Side-chain edits to a helical minibinder against a Burkholderiaceae transcriptional regulator

The surface covered by the binder joined a helical face, rich in aromatic and aliphatic side chains, to neighbouring strands and loops studded with aspartates. It belonged to a transcriptional regulator from Burkholderiaceae, possibly represented here by a single domain, and the binder was a helical miniprotein of 84 residues. All structures and changes in binding described here were computed, and none was measured.

Target sequence: MRSLNTRYRGFRLVASARADCDGLHAASVIIRKHGHPARSFNDLDLFHDDFDALQYATTWGRIWIEANVRSPALSQAASDR

Starting binder sequence: SLERIARRMLERMERRRREFEEAMAKLPPEVRERFEEALRAGAEEAHLLRLARREPEAYEVVFAYFRWQQMERAAERLLERLAR

Computed backbone of the complex, before any changes:
């Protein structure tokens, strides 16, 4: 399993790519910020290349953060609460 | 096999495309027109996010568009590898 750490607007994003039995890579991201509950999004999508999965998860997390900062109702729907 | 993987990725890409079309159809006509004009002008991710900040109803469409475009790019890379 490969991972990539980035920062965005004060959040830490830990993207990961987990290979499945078919050789595809499942994209996941954990979004953390001090004073906020951590959010984990698993199996976002499947890619043949782990690099693509990591980029996807990172950008997905950035979009989630933008929605969470500007529109709490949208962020709640995206967080699977 | 690589062919089976490509078929699965194309099916997922097509699903993401349908999700985007459905989200676009739910937009108010004026918002949809502005979004379509931005796409035709070649708007990048940052421009689409700024549009969504001004038009909260468009966040779902931006998520759907991004998911589809990222999957399309990954599928294109895989198809190029298969063509060799």
């Amino acid at each position: 399993m490969r991972s990539l750490n980035t920062r965005y607007r004060g959040f830490r994003l830990v993207a990961s790519a987990r290979a499945d039995c078919d050789g595809l890579h499942a994209a996941s991201v954990i979004i953390r910020k001090h004073g906020h509950p951590a959010r984990s999004f698993n199996d976002l999508d499947l890619f043949h290349d782990d690099f693509d999965a990591l980029q996807y998860a990172t950008t997905w997390g950035r979009i989630w953060i933008e929605a969470n900062v500007r529109s709490p109702a949208l962020s709640q729907a995206a967080s699977d609460r | 096999s690589l062919e089976r993987i490509a078929r699965r990725m194309l099916e997922r890409m097509e699903r993401r495309r349908r999700e985007f079309e459905e989200a676009m159809a739910k937009l108010p006509p004026e918002v949809r027109e502005r979004f379509e004009e931005a796409l035709r002008a070649g708007a990048e991710e940052a421009h689409l996010l700024r549009l969504a900040r001004r038009e909260p109803e468009a966040y779902e469409v931006v998520f759907a568009y991004f998911r589809w475009q990222q999957m399309e790019r990954a599928a294109e890379r895989l198809l190029e590898r298969l063509a060799r």

At the outset, the binder's first helix paired R4 and R8 with target D22, and R12 and R16 with target D45. Its third helix placed L49 against target I63 and R53 beside target E66. Its fourth helix ran across target W64, W60 and Y56 towards F47, H48 and D52. Each candidate carried one or two edits to the binder and was compared with the working design, the best sequence up to that point.

The first candidate, R77K+L78A, came out far ahead in the prediction. In the fourth helix, the lysine kept the salt bridge that R77 had made with target D52, while the alanine gave up the leucine's contact with target H48. Elsewhere, binder R8 gained a salt bridge to target D20, and binder E45 a hydrogen bond to target T59. Less bulk at this end may have let the binder settle more favourably, although neither edit could be credited alone. Both entered the working design.

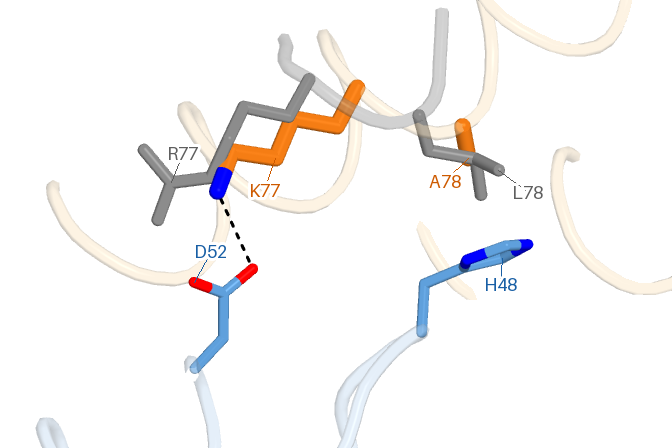
R77K+L78A beside target H48 and D52, with old side chains in gray, new ones in orange and target residues in blue. The close-ups each come from a single predicted structure, whose polar contacts are dashed; a bond that most other predictions lack is treated as absent in the text.

R53M+F66L was predicted to be severely damaging. Binder R53 had formed a salt bridge with target E66 and a backbone hydrogen bond with target R70, while binder F66 had lain against target Y56, T59, W60 and I63. The candidate could not be placed reliably on the target. Losing a charge pair and shrinking an aromatic side chain were both plausible causes, and neither edit was kept.

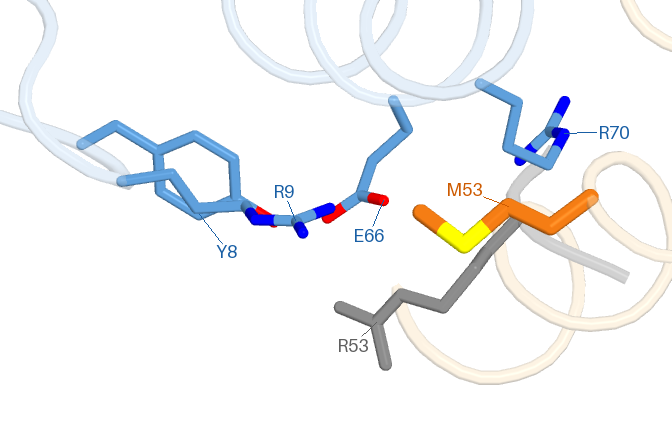
R53M near target Y8, R9, E66 and R70, with the candidate laid onto the earlier design's pose.

With R8K+P56V, predicted affinity fell sharply. In the first helix, R8 had bridged target D20 and D22, whereas the lysine paired only with D22 and leaned on target L24. The valine, in a binder loop, rested against target L74, which the proline had merely grazed. Arginine's broad guanidinium group may be better at spanning neighbouring carboxylates, but the loss of the rigid proline could also have mattered. The pair was discarded.

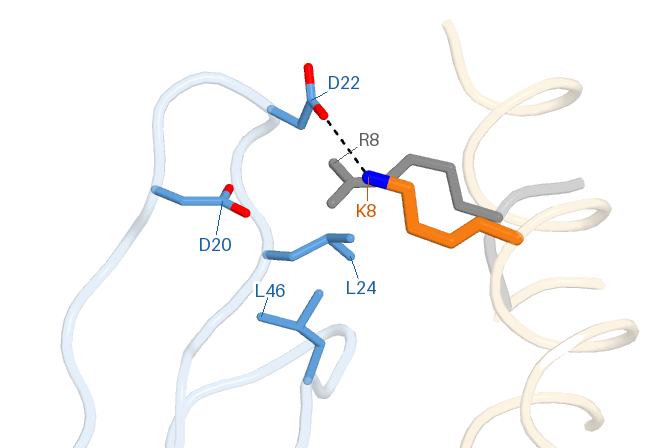
R8K with target D20, D22, L24 and L46.

R73Q left the binder far less likely to bind, by the model. This fourth-helix arginine had made no lasting contact with the target, yet the candidate had no dependable predicted arrangement. The contacts offered no explanation, and R73 stayed.

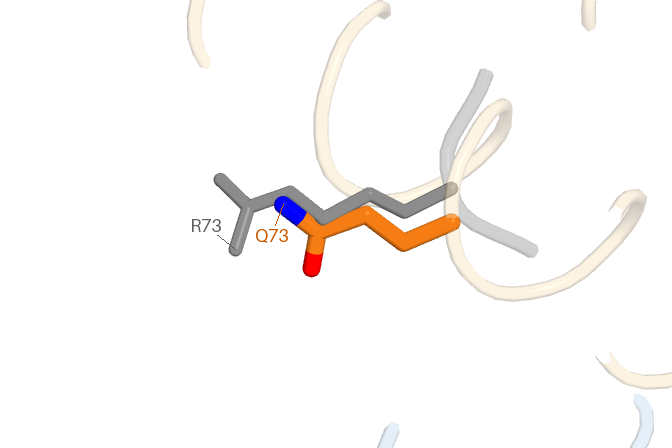
R73Q, with no target residue close enough to be drawn.

The candidate Q70I came out well behind in the prediction. The glutamine, in the fourth helix, had touched target Y56, and the isoleucine reached target F47 and T59 as well. However, binder R8 lost target D20, binder R16 lost its hydrogen bond to the backbone of target L44, and binder E45 lost its hydrogen bond to target T59. The extra hydrophobic contact apparently did not repay these polar losses, and the glutamine was retained.

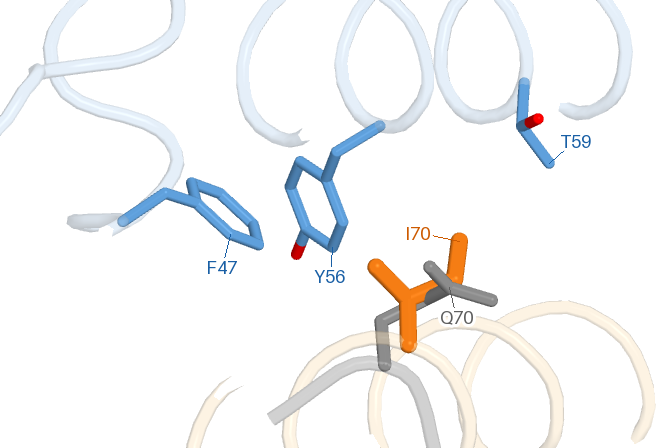
Q70I with target F47, Y56 and T59.

E60R was expected to reduce affinity greatly. The glutamate, early in the fourth helix, had formed a salt bridge with the target's C-terminal R81, whereas the arginine found no stable partner. Binder L49 also drew away from target Y8 and R62. Replacing an attractive charge with a repulsive one was a likely cause, and the edit was dropped.

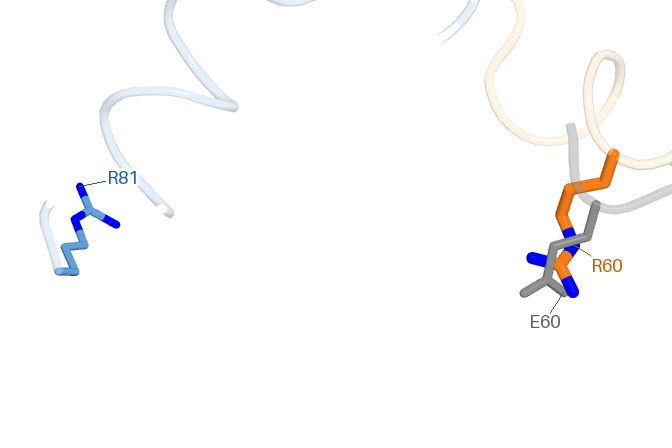
E60R with target R81.

For A52H, the prediction was a large fall in affinity. The alanine, in the third helix, had only brushed target I63 and E66, and the histidine made no persistent contact. Binder E45 meanwhile lost both target T59 and its salt bridge with target R62. The larger ring may have disturbed how this helix sat, so the alanine remained.

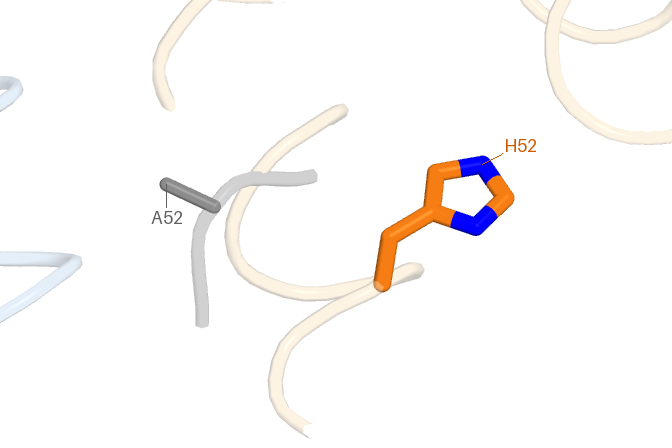
A52H with the old binder laid onto the new pose and no target residue close enough to be drawn.

P56M finished far behind the working design in the prediction. The loop proline had been in slight contact with target R70 and L74, and the methionine engaged neither steadily. Binder L49 lost target Y8 and R62. Since proline restricts the backbone, its value may have lain in shaping the loop between the third and fourth helices, and it was kept.

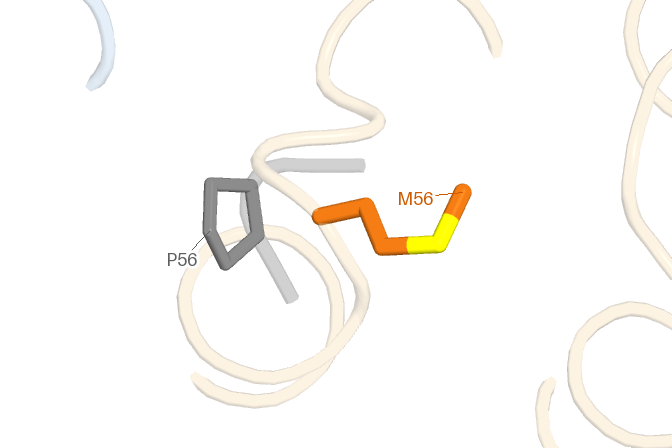
P56M with the old binder laid onto the new pose and no target residue close enough to be drawn.

The model rated R53K+M71F much less likely to bind. Binder R53 had engaged target E66 and R70, and M71, in the fourth helix, had lain against target D45 and F47. No trustworthy complex emerged for the candidate. Lysine preserved the charge but not arginine's hydrogen-bonding geometry, and phenylalanine brought a rigid ring close to an aspartate. Either might have been responsible, and both were set aside.

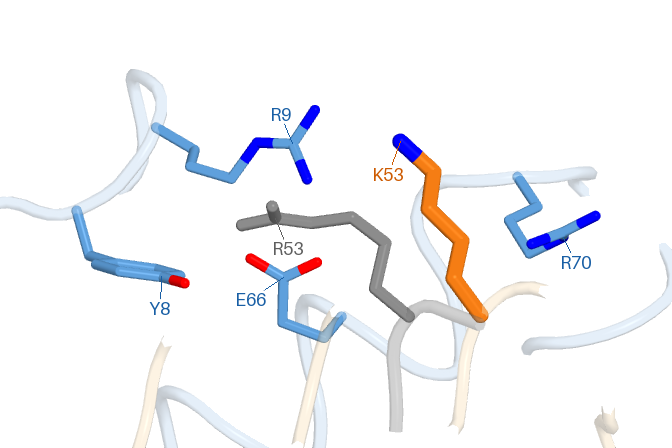
R53K with target Y8, R9, E66 and R70.

M71Q was predicted to be advantageous. The glutamine gave up the methionine's contact with target F47 but stayed against target D45 and added a hydrogen bond to the backbone of target L46. Further along the helix, binder A74 gained a backbone hydrogen bond with target H48, and binder Q70 now touched target F47. An amide probably suited this strand because it could satisfy an exposed backbone group, which methionine could not readily do. The edit joined the working design.

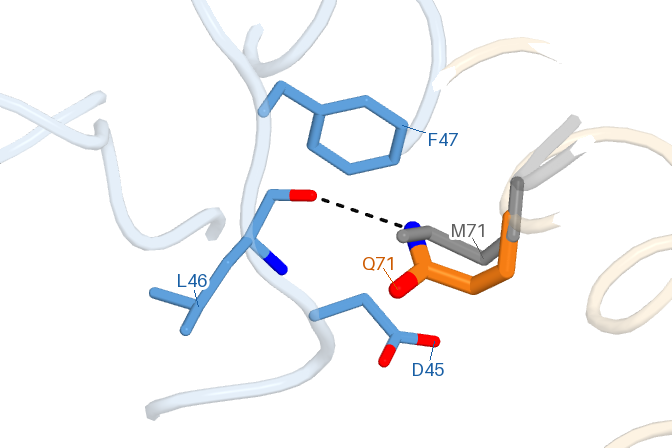
M71Q with target D45, L46 and F47.

Predicted affinity dropped steeply with P56K+F63K. Binder F63, in the fourth helix, had nestled against target W60, I63 and W64, whereas the lysine there scarcely reached W60 and I63. The lysine in the loop lost the proline's contact with target R70. A charged group was probably a poor match for the hydrophobic patch, though the proline's removal may have shared the blame. Neither edit was carried forward.

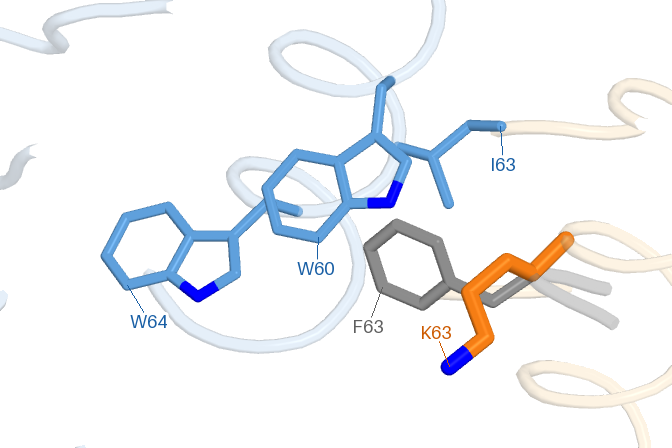
F63K with target W60, I63 and W64.

Q70I, now tested alongside Q71, was predicted to be strongly damaging. The isoleucine touched target F47 and Y56, just as the glutamine did in this background. Binder R16 again lost the backbone of target L44, and binder L49 lost target Y8 and R62. Both tests suggested that a β-branched side chain here unsettled contacts elsewhere, and Q70 stayed.

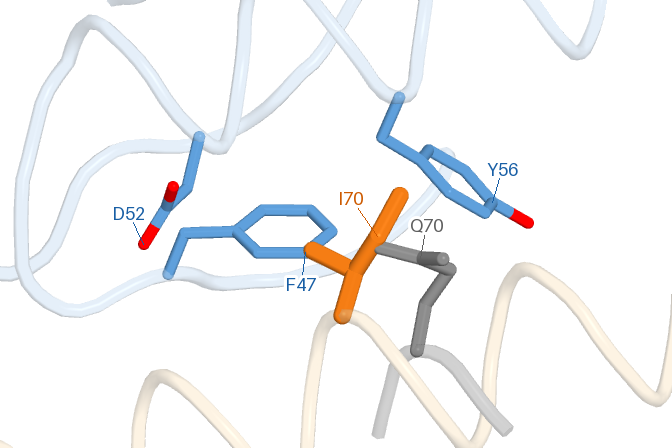
Q70I with target F47, D52 and Y56.

By the model, F66Y made binding much less likely. The added hydroxyl formed a hydrogen bond with target T59, but the ring lost target W60, and binder E45 lost its own hold on T59. The tyrosine seemed to have displaced an existing partner of the threonine at the cost of packing, so the phenylalanine was retained.

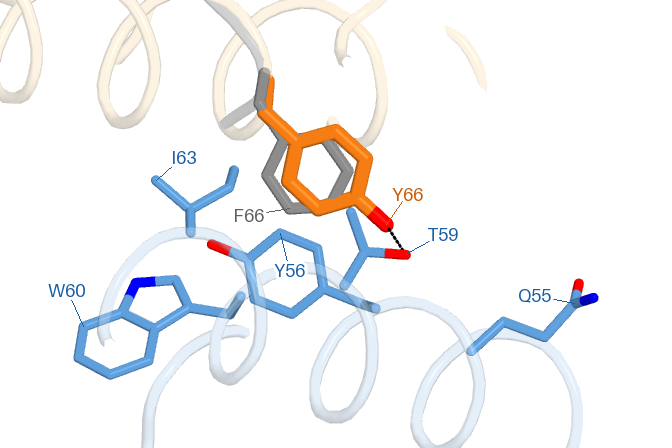
F66Y with target Q55, Y56, T59, W60 and I63.

F63Y was expected to reduce affinity substantially. The tyrosine stayed against target I63 and W64 and formed a hydrogen bond to the backbone of W64, but it lost target W60. Binder A74 and K77 also lost contact with target H48. Accommodating the hydroxyl may have drawn the ring off part of its hydrophobic seat, and the edit was not adopted.

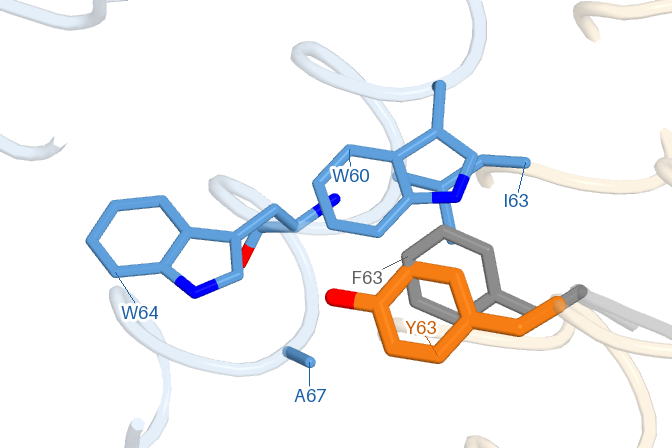
F63Y with target W60, I63, W64 and A67.

R53Y came out a long way behind in the prediction. The tyrosine rested on target R70 without the arginine's backbone hydrogen bond or its salt bridge to target E66. The binder shifted on the target, and its E45 parted from target T59 and R62. Although R53 sat close to the like-charged target R9, its polar contacts appeared to outweigh that repulsion, consistent with the candidates carrying methionine or lysine here. The arginine remained.

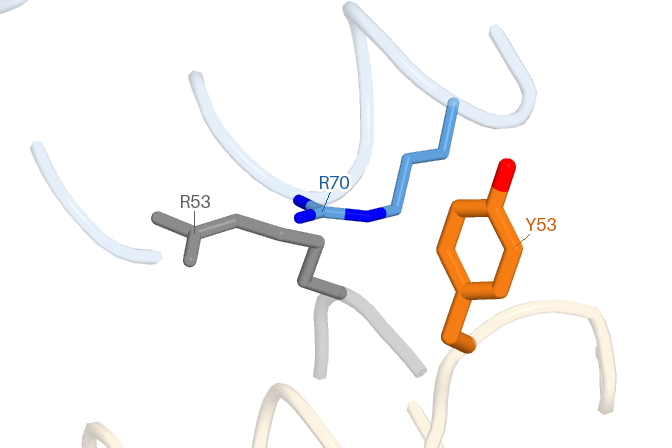
R53Y with target R70, the old binder laid onto the new pose.

With F63M, predicted affinity rose. The methionine kept the phenylalanine's contacts with target W60, I63 and W64, while binder Y59 gained contact with target I63 and W64, and binder R67 formed a hydrogen bond to the backbone of target L44. Unlike lysine or tyrosine, methionine offered a flexible chain with no strongly polar tip, which may have filled the patch while leaving room for Y59. It became part of the working design.

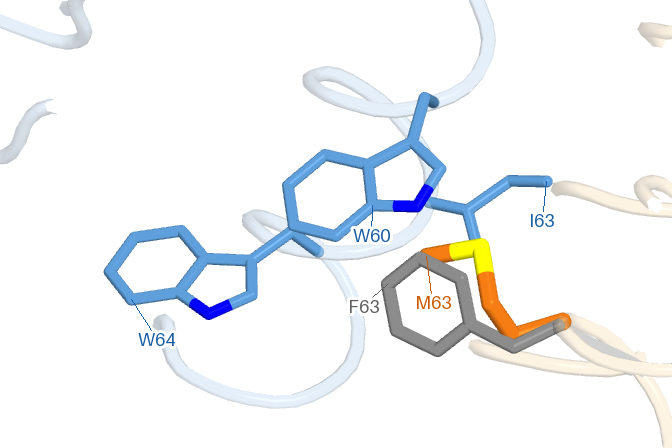
F63M with target W60, I63 and W64.

M9K+Q71M was predicted to be highly damaging. In the first helix, M9 had lain against target L46, whereas the lysine formed a salt bridge with target D45 and a hydrogen bond to the L46 backbone. The restored M71 lost the glutamine's bond to that backbone and touched target Y56 instead. The binder moved, and its R8 lost target D20 and D22. The reversion undid an earlier predicted gain, so the lysine's share was uncertain, and both edits were discarded.

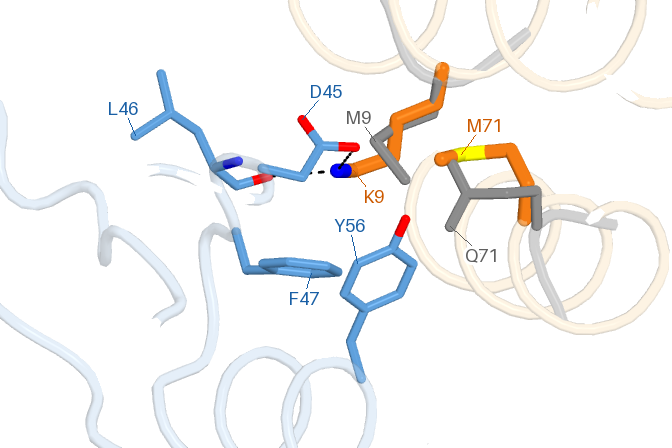
M9K+Q71M with target D45, L46, F47 and Y56, the old binder laid onto the new pose.

The prediction placed R4Y+E45M far behind. The tyrosine merely rested against target D22, where the arginine had formed a salt bridge. In the third helix, the methionine touched target I63 but lacked the glutamate's hydrogen bond to target T59 and salt bridge with target R62. Each edit exchanged a complementary charge for packing, probably a poor trade, although their effects were not separated. Neither was kept.

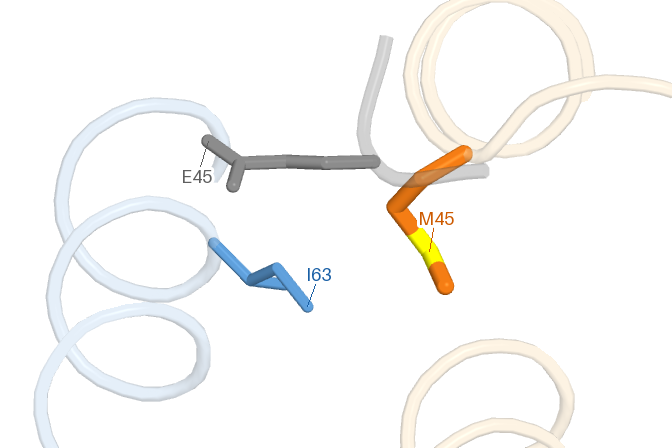
E45M with target I63, the old binder laid onto the new pose.

R16A+L48G was expected to reduce affinity markedly. Binder R16 had held target D45 and the backbone of target L44, while L48, in the third helix, had only skimmed target I63. The candidate's position on the target could not be predicted with confidence. Alanine could not replace the arginine's polar bonds, and glycine may have weakened the helix, so either could have contributed. The working design was unchanged.

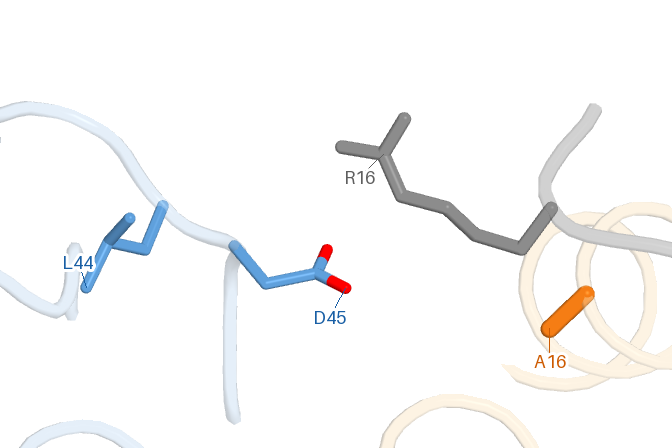
R16A with target L44 and D45.

The best design overall therefore carried F63M+M71Q+R77K+L78A. It came out far ahead of the starting binder in the prediction, with a confidently modelled interface.

Final binder sequence: SLERIARRMLERMERRRREFEEAMAKLPPEVRERFEEALRAGAEEAHLLRLARREPEAYEVVMAYFRWQQQERAAEKALERLAR

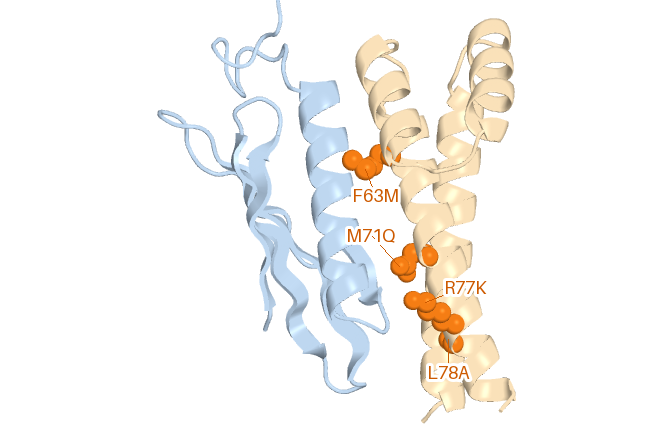
The whole final complex, with the target in pale blue, the binder in pale orange and the side chains that differ from the start as orange spheres.

Against this target, the predictions favoured hydrophobic packing on the helical face, bordered by matched charges. Target W60, I63 and W64 were best served by methionine at binder position 63, and the adjoining Y56 and T59 by phenylalanine at 66. Along the target's L44 to L46 strand, glutamine at binder position 71 was preferred to methionine, and glutamine also outperformed isoleucine at 70. Near target D52 and H48, lysine at 77 and alanine at 78 were favoured as a pair.

The favoured designs also kept arginines at 4, 8, 12 and 16 facing target D20, D22 and D45, and binder E45 facing target T59 and R62, although the edits made among these came only in pairs. Single edits supported binder R53 opposite target E66 and binder E60 near the target's C-terminus. The predictions argued against adding hydroxyls to the rings at 63 and 66, enlarging binder A52, or replacing binder P56 or R73, even though these last residues touched the target little or not at all. A new local contact was generally not favoured when established contacts elsewhere were lost with it.